The target is the uncharacterized protein YDL144C from Saccharomyces cerevisiae: MSRILVIGAGGVGVITALSLWLKKESDVSLVVRSDYDRVLKHGYTIESCDYGRLEGWRPHHIYSSVEDAASAADNQGYNYIVVTTKNIIDGPVNSRVSNIIRPVLEKNKELHGPQLTTHILLVQNGIDIEKEIWAEFPREQYRYTVLSGIQLIGSTKIGSGHISQVGQDHLSCGAFDPQDAAAIQAANDFVRMYSNEGQNFVEFDPRVRYSRWKKLLYNAAINTSTALVGLDVPRCLEFGVNKKSTEIEVFHPAMREIIAIAASEGIIIEEEFITMFTEITRKKVFKPSMCVDCEKGQLMELEVILGNPIRIAKRNGVATPTLSILYNLLVLVQAKLKERKGLLKFDEKTATLVDE

The starting binder is a nanobody, numbered sequentially along its chain: EVQLVESGGGLVKPGGSLRLSCAASGRPFSSYAAAWFRQAPGKEREFVSAISSGGSTTYADSVKGRFTISRDNAKNSLYLQMNSLRAEDTAVYYCAAKYPLTYNWGQYDYWGQGTLVTVSS

In silico complex, binder last:
Amino acid sequence: MSRILVIGAGGVGVITALSLWLKKESDVSLVVRSDYDRVLKHGYTIESCDYGRLEGWRPHHIYSSVEDAASAADNQGYNYIVVTTKNIIDGPVNSRVSNIIRPVLEKNKELHGPQLTTHILLVQNGIDIEKEIWAEFPREQYRYTVLSGIQLIGSTKIGSGHISQVGQDHLSCGAFDPQDAAAIQAANDFVRMYSNEGQNFVEFDPRVRYSRWKKLLYNAAINTSTALVGLDVPRCLEFGVNKKSTEIEVFHPAMREIIAIAASEGIIIEEEFITMFTEITRKKVFKPSMCVDCEKGQLMELEVILGNPIRIAKRNGVATPTLSILYNLLVLVQAKLKERKGLLKFDEKTATLVDE
Amino acid sequence: EVQLVESGGGLVKPGGSLRLSCAASGRPFSSYAAAWFRQAPGKEREFVSAISSGGSTTYADSVKGRFTISRDNAKNSLYLQMNSLRAEDTAVYYCAAKYPLTYNWGQYDYWGQGTLVTVSS
């Protein structure tokens, strides 16, 4: 029976833990931060289009921090670490994924040395998100694999201990290194452990990099634009000049730039996906996740969605006029959010940033 | 390993056309993604066009509508048809190839030596 630690207790993380728990093939632990006391005492209330209504639900174990999960007296080591947190690489240092998972990797190494391979599943948006893990954890010192989870789900924390899932769970899981047999096996095993016989959709993804670049068409063009202006997708499309300028002058050019960047990296995405991604939410009155994060006063996944592709474009000689404008304006929005959170200070007397 | 050799470069007047070829040897080319890059004197290398093993194509905006990438897997060859050439297309053009499932992210694995294209009156 696999021991699984789910890190992040937002809408995605709780449903991930629930799906694994319902399958009854895994020992499921969840890190629950601000809601820990509430969930310990009362459990979760979950309203799920896939799994129905649950009251007072908990996974097998809950912890208030990753450190507590790692140091638990009965911890025998985790086979999987599932990271569902937002990846804010320009945020606080302790919010970096490598720092979040380090206590578990160190404890697994202490308990088992090379006998336990830790499977790190990143269920986060963006590209090049795995590179931090490889840079921070040398393979001669740690035994692990890095897996990709692309999750399309409409799941939201609507209150302390309350989760609403209105969109069916679709998970694609694969290995970042397609030549790593252990990672491929671990990804296939996770697909089996996550699958709930018609209640959700989960598949093995043999082309993780292609899939992430493809999803980036939507994230880099639409998530970013909606976050910048605070509008849902239908409003962005209808409010454009002649009901056309948003898609023709913003969405499509941004998506074409992503396609060119991916191609400069050897990943060829078909141009018909520009139309597909423009249309899939045209009639759906909802705000994409980056827009929601911004409205909640939370930091955005700006670097993994826009910063990383722009840096690749610069290295490979790909022009990105649309993405660069979006990125630089969103850097200002991110700075505003950081200032509100006390992570950035501006001295109004000198009109300069205060040293951090 | 794959070896790539470009040919077909030369001097051409603005508005003219050239066809570049890239011959691949060593391993079957059909399973590789392939691309053209170019580097003008004193400038950084830039992406021009790519084609997947299955034939899907991508172009940089600066060449879209003027350049056409194609491949002939039976001949292990990649082509770039360049029409309506402009002075700013002057560069050394490089052929590149990548096996789509390689561990090495971020770059094409194999590169040719380049062929010079000069567009001038």

All structures and outcomes here are computed predictions, untested by experiment.

## Candidate 1

Q: What do three binder CDR3 substitutions, P to S at position 100, Y to F at 103 and N to S at 104, do to predicted binding?

A: Nothing notable; the prediction stays equally poor. Neither design can be placed reliably on the target, and the starting design remains the incumbent.

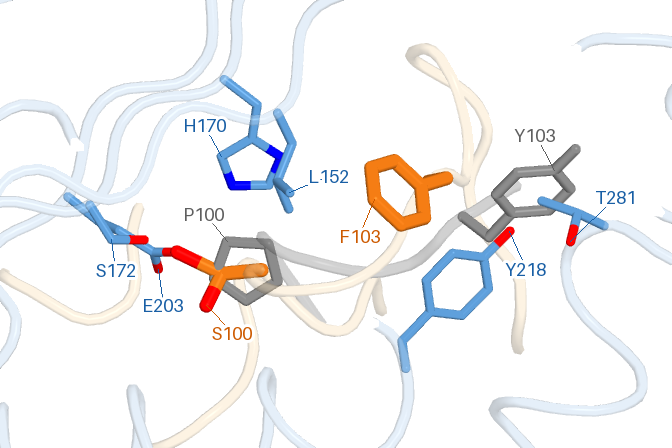
Binder substitutions Y to F at 103 and P to S at 100, old binder overlaid on the new pose, with old side chains gray, new ones orange and target residues, including H170 and Y218, blue. Dashes in these pictures mark polar contacts in a single prediction; the text follows the consensus of the predictions, so the two can differ.

## Candidate 2

Q: Do P to S at position 100, N to H at 104 and W to Y at 105 strengthen or weaken the modelled complex?

A: Neither, in the prediction. This candidate becomes the incumbent and its substitutions carry forward, but it fares as poorly as the start, with no trustworthy contacts.

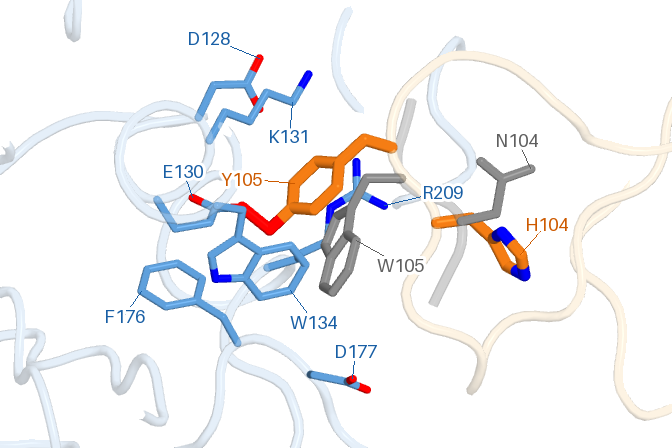
W to Y at 105 and N to H at 104, with target E130, W134 and R209.

## Candidate 3

Q: How is the computed favourability of binding affected by L to K at position 101 and Y to W at 105?

A: It is predicted to stay about the same. The binder's placement remains uncertain, and neither substitution is kept.

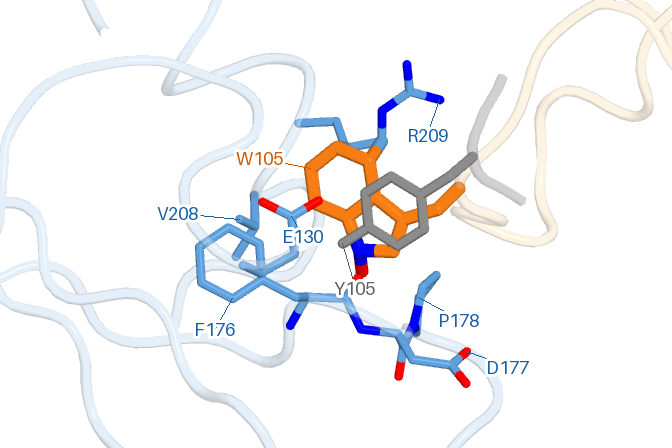
Y to W at 105, overlaid on the new pose, with target E130, P178 and R209.

## Candidate 4

Q: Can you tell me if Y to W at position 105 and Q to H at 107 compromise predicted binding?

A: No, predicted binding is just as poor as before. There is still no dependable interface to interpret, and the incumbent stays.

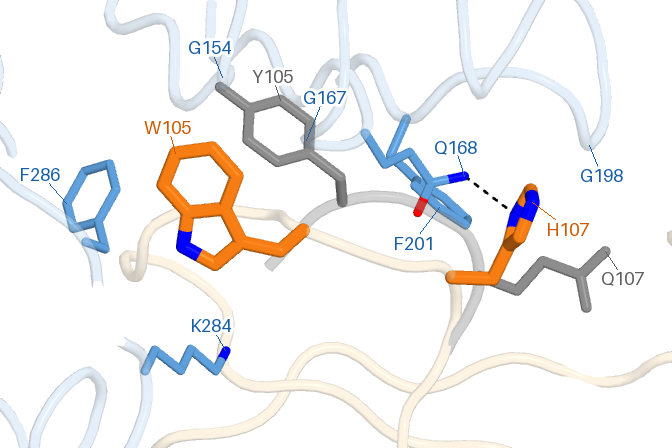
Y to W at 105 and Q to H at 107, overlaid on the new pose, with target Q168, F201 and F286.

## Candidate 5

Q: What do S to N at position 52, S to R at 56 and Y to W at 105 do to predicted binding?

A: Nothing notable; it is expected to remain poor. Changing CDR2 alongside CDR3 leaves the docking unresolved, and nothing carries forward.

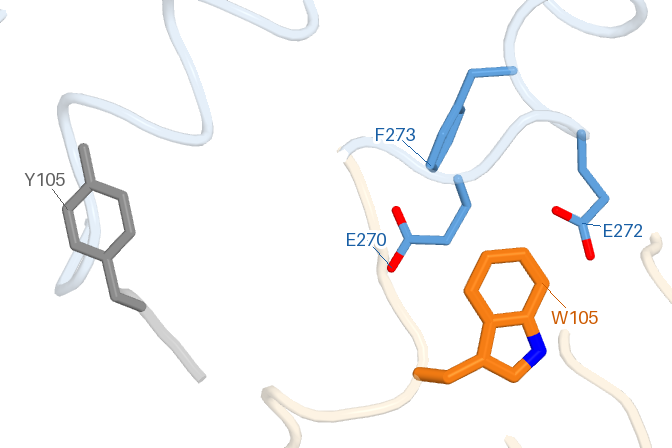
Y to W at 105, overlaid on the new pose, with target E270, E272 and F273.

## Candidate 6

Q: Does L to K at position 101 strengthen or weaken the modelled complex?

A: It greatly strengthens the modelled complex, giving a new incumbent. The binder now has a defined position, yet its K101 only grazes target P178, so direct contact does not explain the gain. Perhaps a charged side chain suits an exposed loop position better than greasy leucine. Candidate 3 has the same lysine without the benefit, so in this background the gain also depends on Y rather than W at 105.

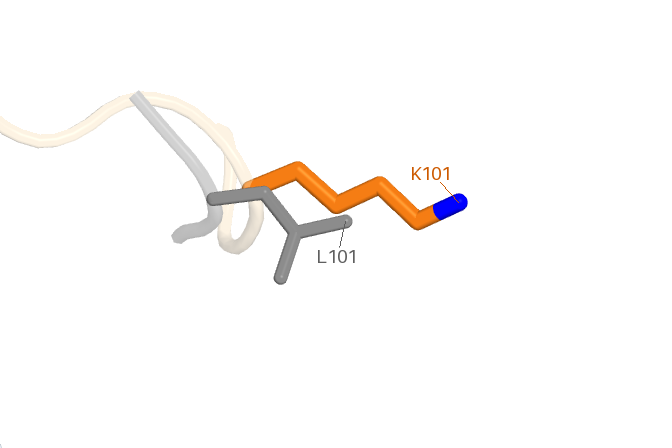
L to K at 101, with no target residue close enough to draw.

## Candidate 7

Q: How is the computed favourability of binding affected by A to H at position 50, Y to Q at 103 and Y to E at 108?

A: It is predicted to fall steeply, and the incumbent stays. Beforehand, binder A50 rests against target I268, binder Y103 against target R209, and binder Y108 hydrogen-bonds to the target backbone at A263 and G266. Afterwards, no reliable placement survives. Crowding at 50 or losing either aromatic ring could be responsible.

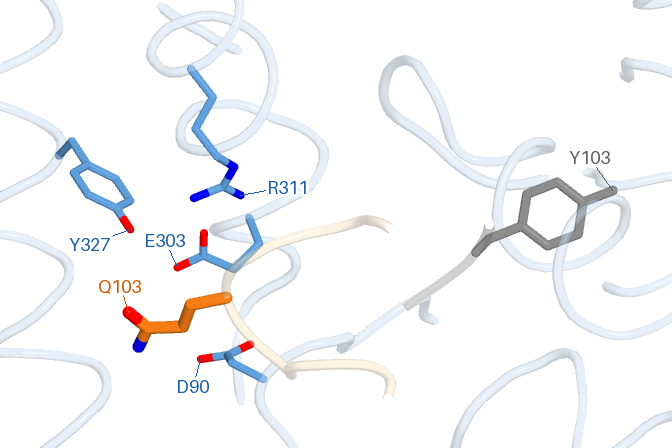
Y to Q at 103, overlaid on the new pose, with target E303, R311 and Y327.

## Candidate 8

Q: Can you tell me if K to R at position 98, K to G at 101 and Y to W at 105 compromise predicted binding?

A: Yes, predicted binding suffers severely, and all are dropped. The incumbent's Y105 hydrogen-bonds to target E130 and lies against K131 and W134, whereas this candidate's docking is uncertain. Tryptophan lacks tyrosine's hydroxyl, glycine may loosen the loop, and arginine retains a positive charge that sits near target R209 in the incumbent. Their effects cannot be separated.

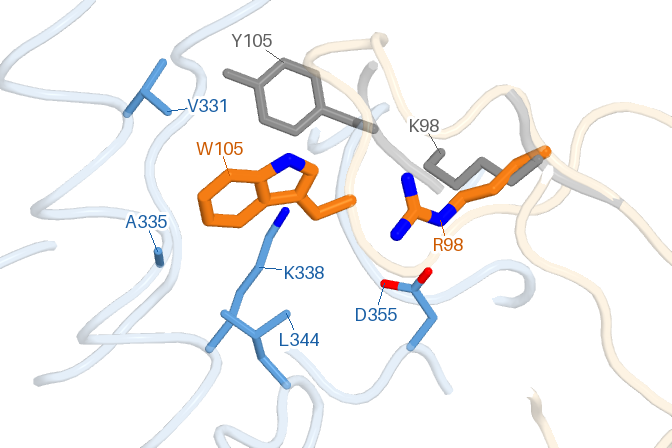
Y to W at 105 and K to R at 98, overlaid on the new pose, with target V331, K338 and L344.

## Candidate 9

Q: What do R to F at position 27, K to L at 101 and Y to R at 105 do to predicted binding?

A: They weaken predicted binding, so the incumbent stays. The binder docks differently: its L101 meets target Y218 and I280, while its R105 trades tyrosine's contacts for a salt bridge to target D50 and a hydrogen bond to the Q199 backbone. Binder position 27, in CDR1, makes no lasting contact either way. Attractive new contacts need not compensate for an abandoned arrangement.

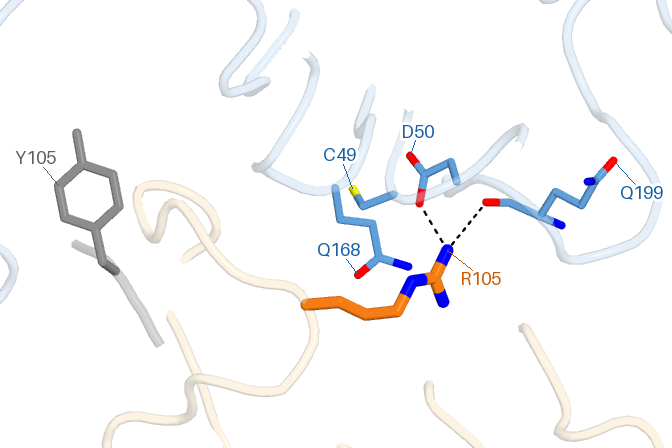
Y to R at 105, overlaid on the new pose, with target D50 and Q199.

## Candidate 10

Q: Do R to F at position 27, P to T at 28, H to R at 104 and Y to W at 105 strengthen or weaken the modelled complex?

A: They strengthen it in the prediction, and all carry forward. Binder H104's backbone hydrogen bond with target R209 gives way to R104 lying against target P178 and hydrogen-bonding to Q179. Binder W105 loses tyrosine's bond to target E130 but lays its broad ring against W134, D177 and R209.

Elsewhere, binder T102 gains contact with target P178, while binder F47 loses its backbone bond to target G317 and binder Q107 leaves target N316. Positions 27 and 28 make no steady contact. Tryptophan at 105 appears tolerated in this company, but no single substitution can claim the gain.

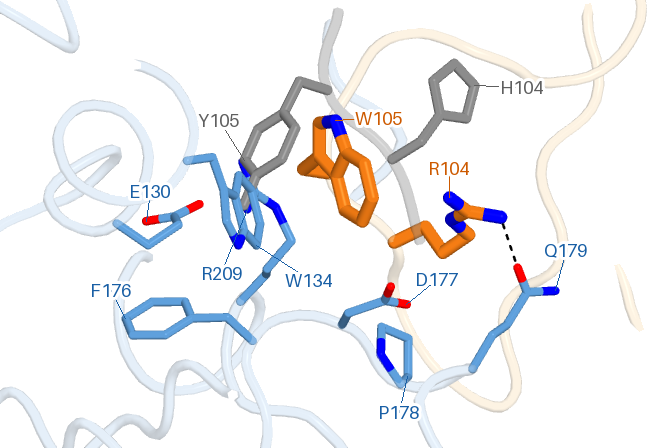
Y to W at 105 and H to R at 104, with target W134, P178, Q179 and R209.

## Candidate 11

Q: How is the computed favourability of binding affected by T to V at position 58?

A: It is predicted to rise, and V58 joins the incumbent. Both side chains reach from CDR2 to target I259, A260 and A263, a nonpolar helical patch. Valine keeps threonine's branched shape but replaces its hydroxyl with a methyl, which probably avoids burying a polar group.

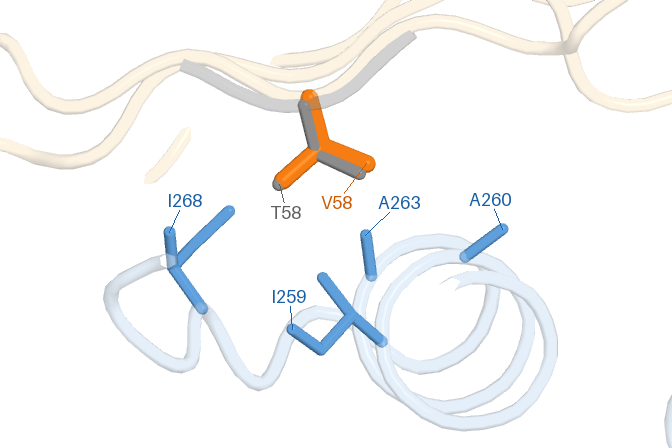
T to V at 58, with target I259, A260 and A263.

## Candidate 12

Q: Can you tell me if S to R at position 56, S to P at 100 and R to N at 104 compromise predicted binding?

A: Yes, predicted binding weakens, and the incumbent stays. Binder R56 forms a salt bridge with target E270, which serine merely brushes. Binder P100 and N104 only skim target R209, though the incumbent's S100 and R104 also make little or no contact.

Among other shifts, binder F47 regains its backbone bond, but binder V58, K98 and Y103 lose packing against target A260, E265 and R207 respectively, and K98 nears the like-charged target R209. These costs may outweigh the gains.

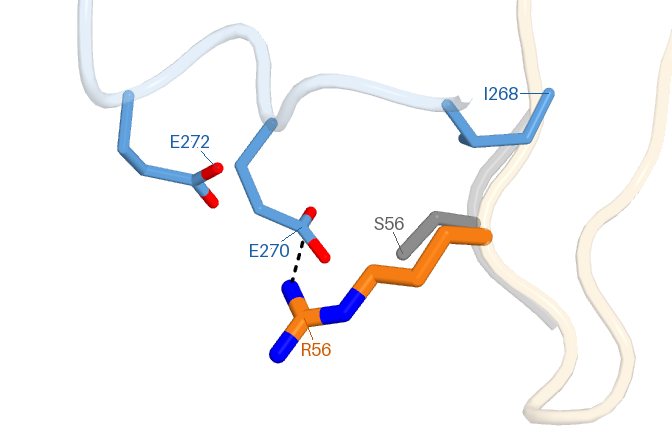
S to R at 56, with target I268, E270 and E272.

## Candidate 13

Q: What does V to L at position 58 do to predicted binding?

A: It weakens predicted binding drastically, so valine stays. Valine's fit against target I259, A260 and A263 gives way to an unreliable placement of the whole binder. Leucine is also nonpolar, but longer and branched farther out, suggesting that this patch demands a compact shape.

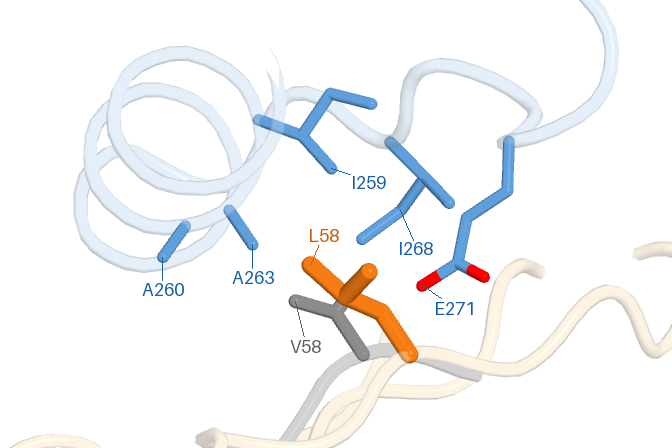
V to L at 58, with target I259, A260, A263 and I268.

## Candidate 14

Q: Do S to R at position 56 and G to Y at 106 strengthen or weaken the modelled complex?

A: They greatly weaken the modelled complex, and neither is kept. Both old residues touch the target only lightly. Now binder R56 forms a salt bridge with target E272, and binder Y106 hydrogen-bonds to target D128 and E130. Binder Y103 and W105 also gain hydrogen bonds, while K98 loses packing against target E265. These contacts do not explain so large a drop; possibly the loop needs glycine's small size or flexibility.

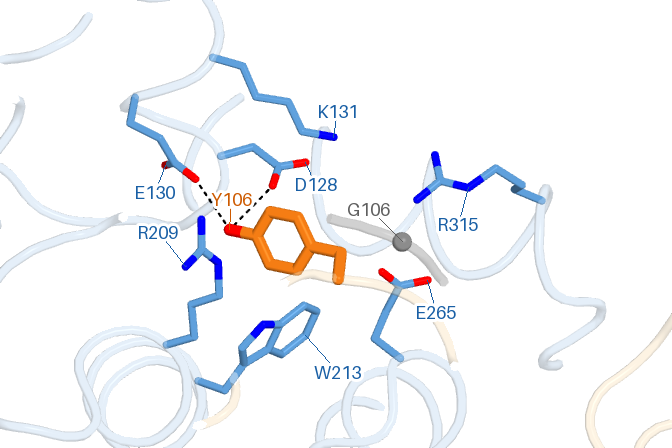
G to Y at 106, with target D128, E130, K131 and R209.

## Candidate 15

Q: How is the computed favourability of binding affected by Y to W at position 108?

A: It is predicted to fall, so tyrosine stays. Both rings cover target S264, E265 and G266, but the hydrogen bond moves from the backbone of target A263 to that of S264. Binder S56 and K98 gain hydrogen bonds, yet K98 and Y103 lose packing. The larger ring may displace its neighbours.

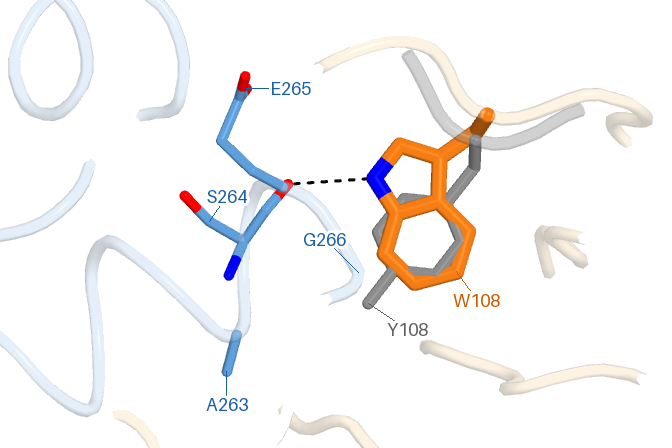
Y to W at 108, with target A263, S264, E265 and G266.

## What the target wants

Candidate 11 is the best overall, predicted to bind far better than the start. It carries F27, T28, V58, S100, K101 and R104, with the original W105 restored.

Its sequence is: EVQLVESGGGLVKPGGSLRLSCAASGFTFSSYAAAWFRQAPGKEREFVSAISSGGSTVYADSVKGRFTISRDNAKNSLYLQMNSLRAEDTAVYYCAAKYSKTYRWGQYDYWGQGTLVTVSS

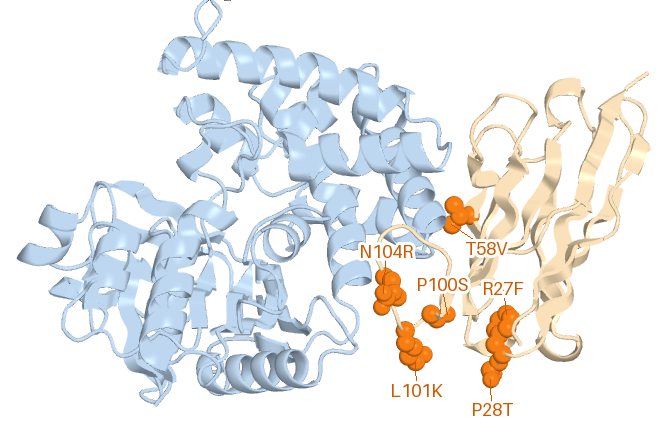
The whole final complex, target pale blue and binder pale orange, with side chains differing from the start as orange spheres.

The predictions favor compact, nonpolar valine at binder position 58, against target I259, A260 and A263. They also favor an aromatic CDR3: Y108 hydrogen-bonding to the target's A263 backbone, Y103 against target R207, Y210 and I267, and W105 against target K131 and W134, although the choice of ring at 105 depends on context.

The binder's framework contributes too, with F37 and F47 against target S264 and a backbone bond from F47 to target N316. Binder S52, K98 and T102 add packing, and lysine is favored over leucine at 101 despite making little contact.

The predictions disfavor leucine at 58 and tryptophan at 108. Less certainly, because these come only in combinations, they disfavor arginine at 56, bulk at 50 or 106, and removing the rings at 103 and 108. Preserving close packing appears to matter more than adding salt bridges.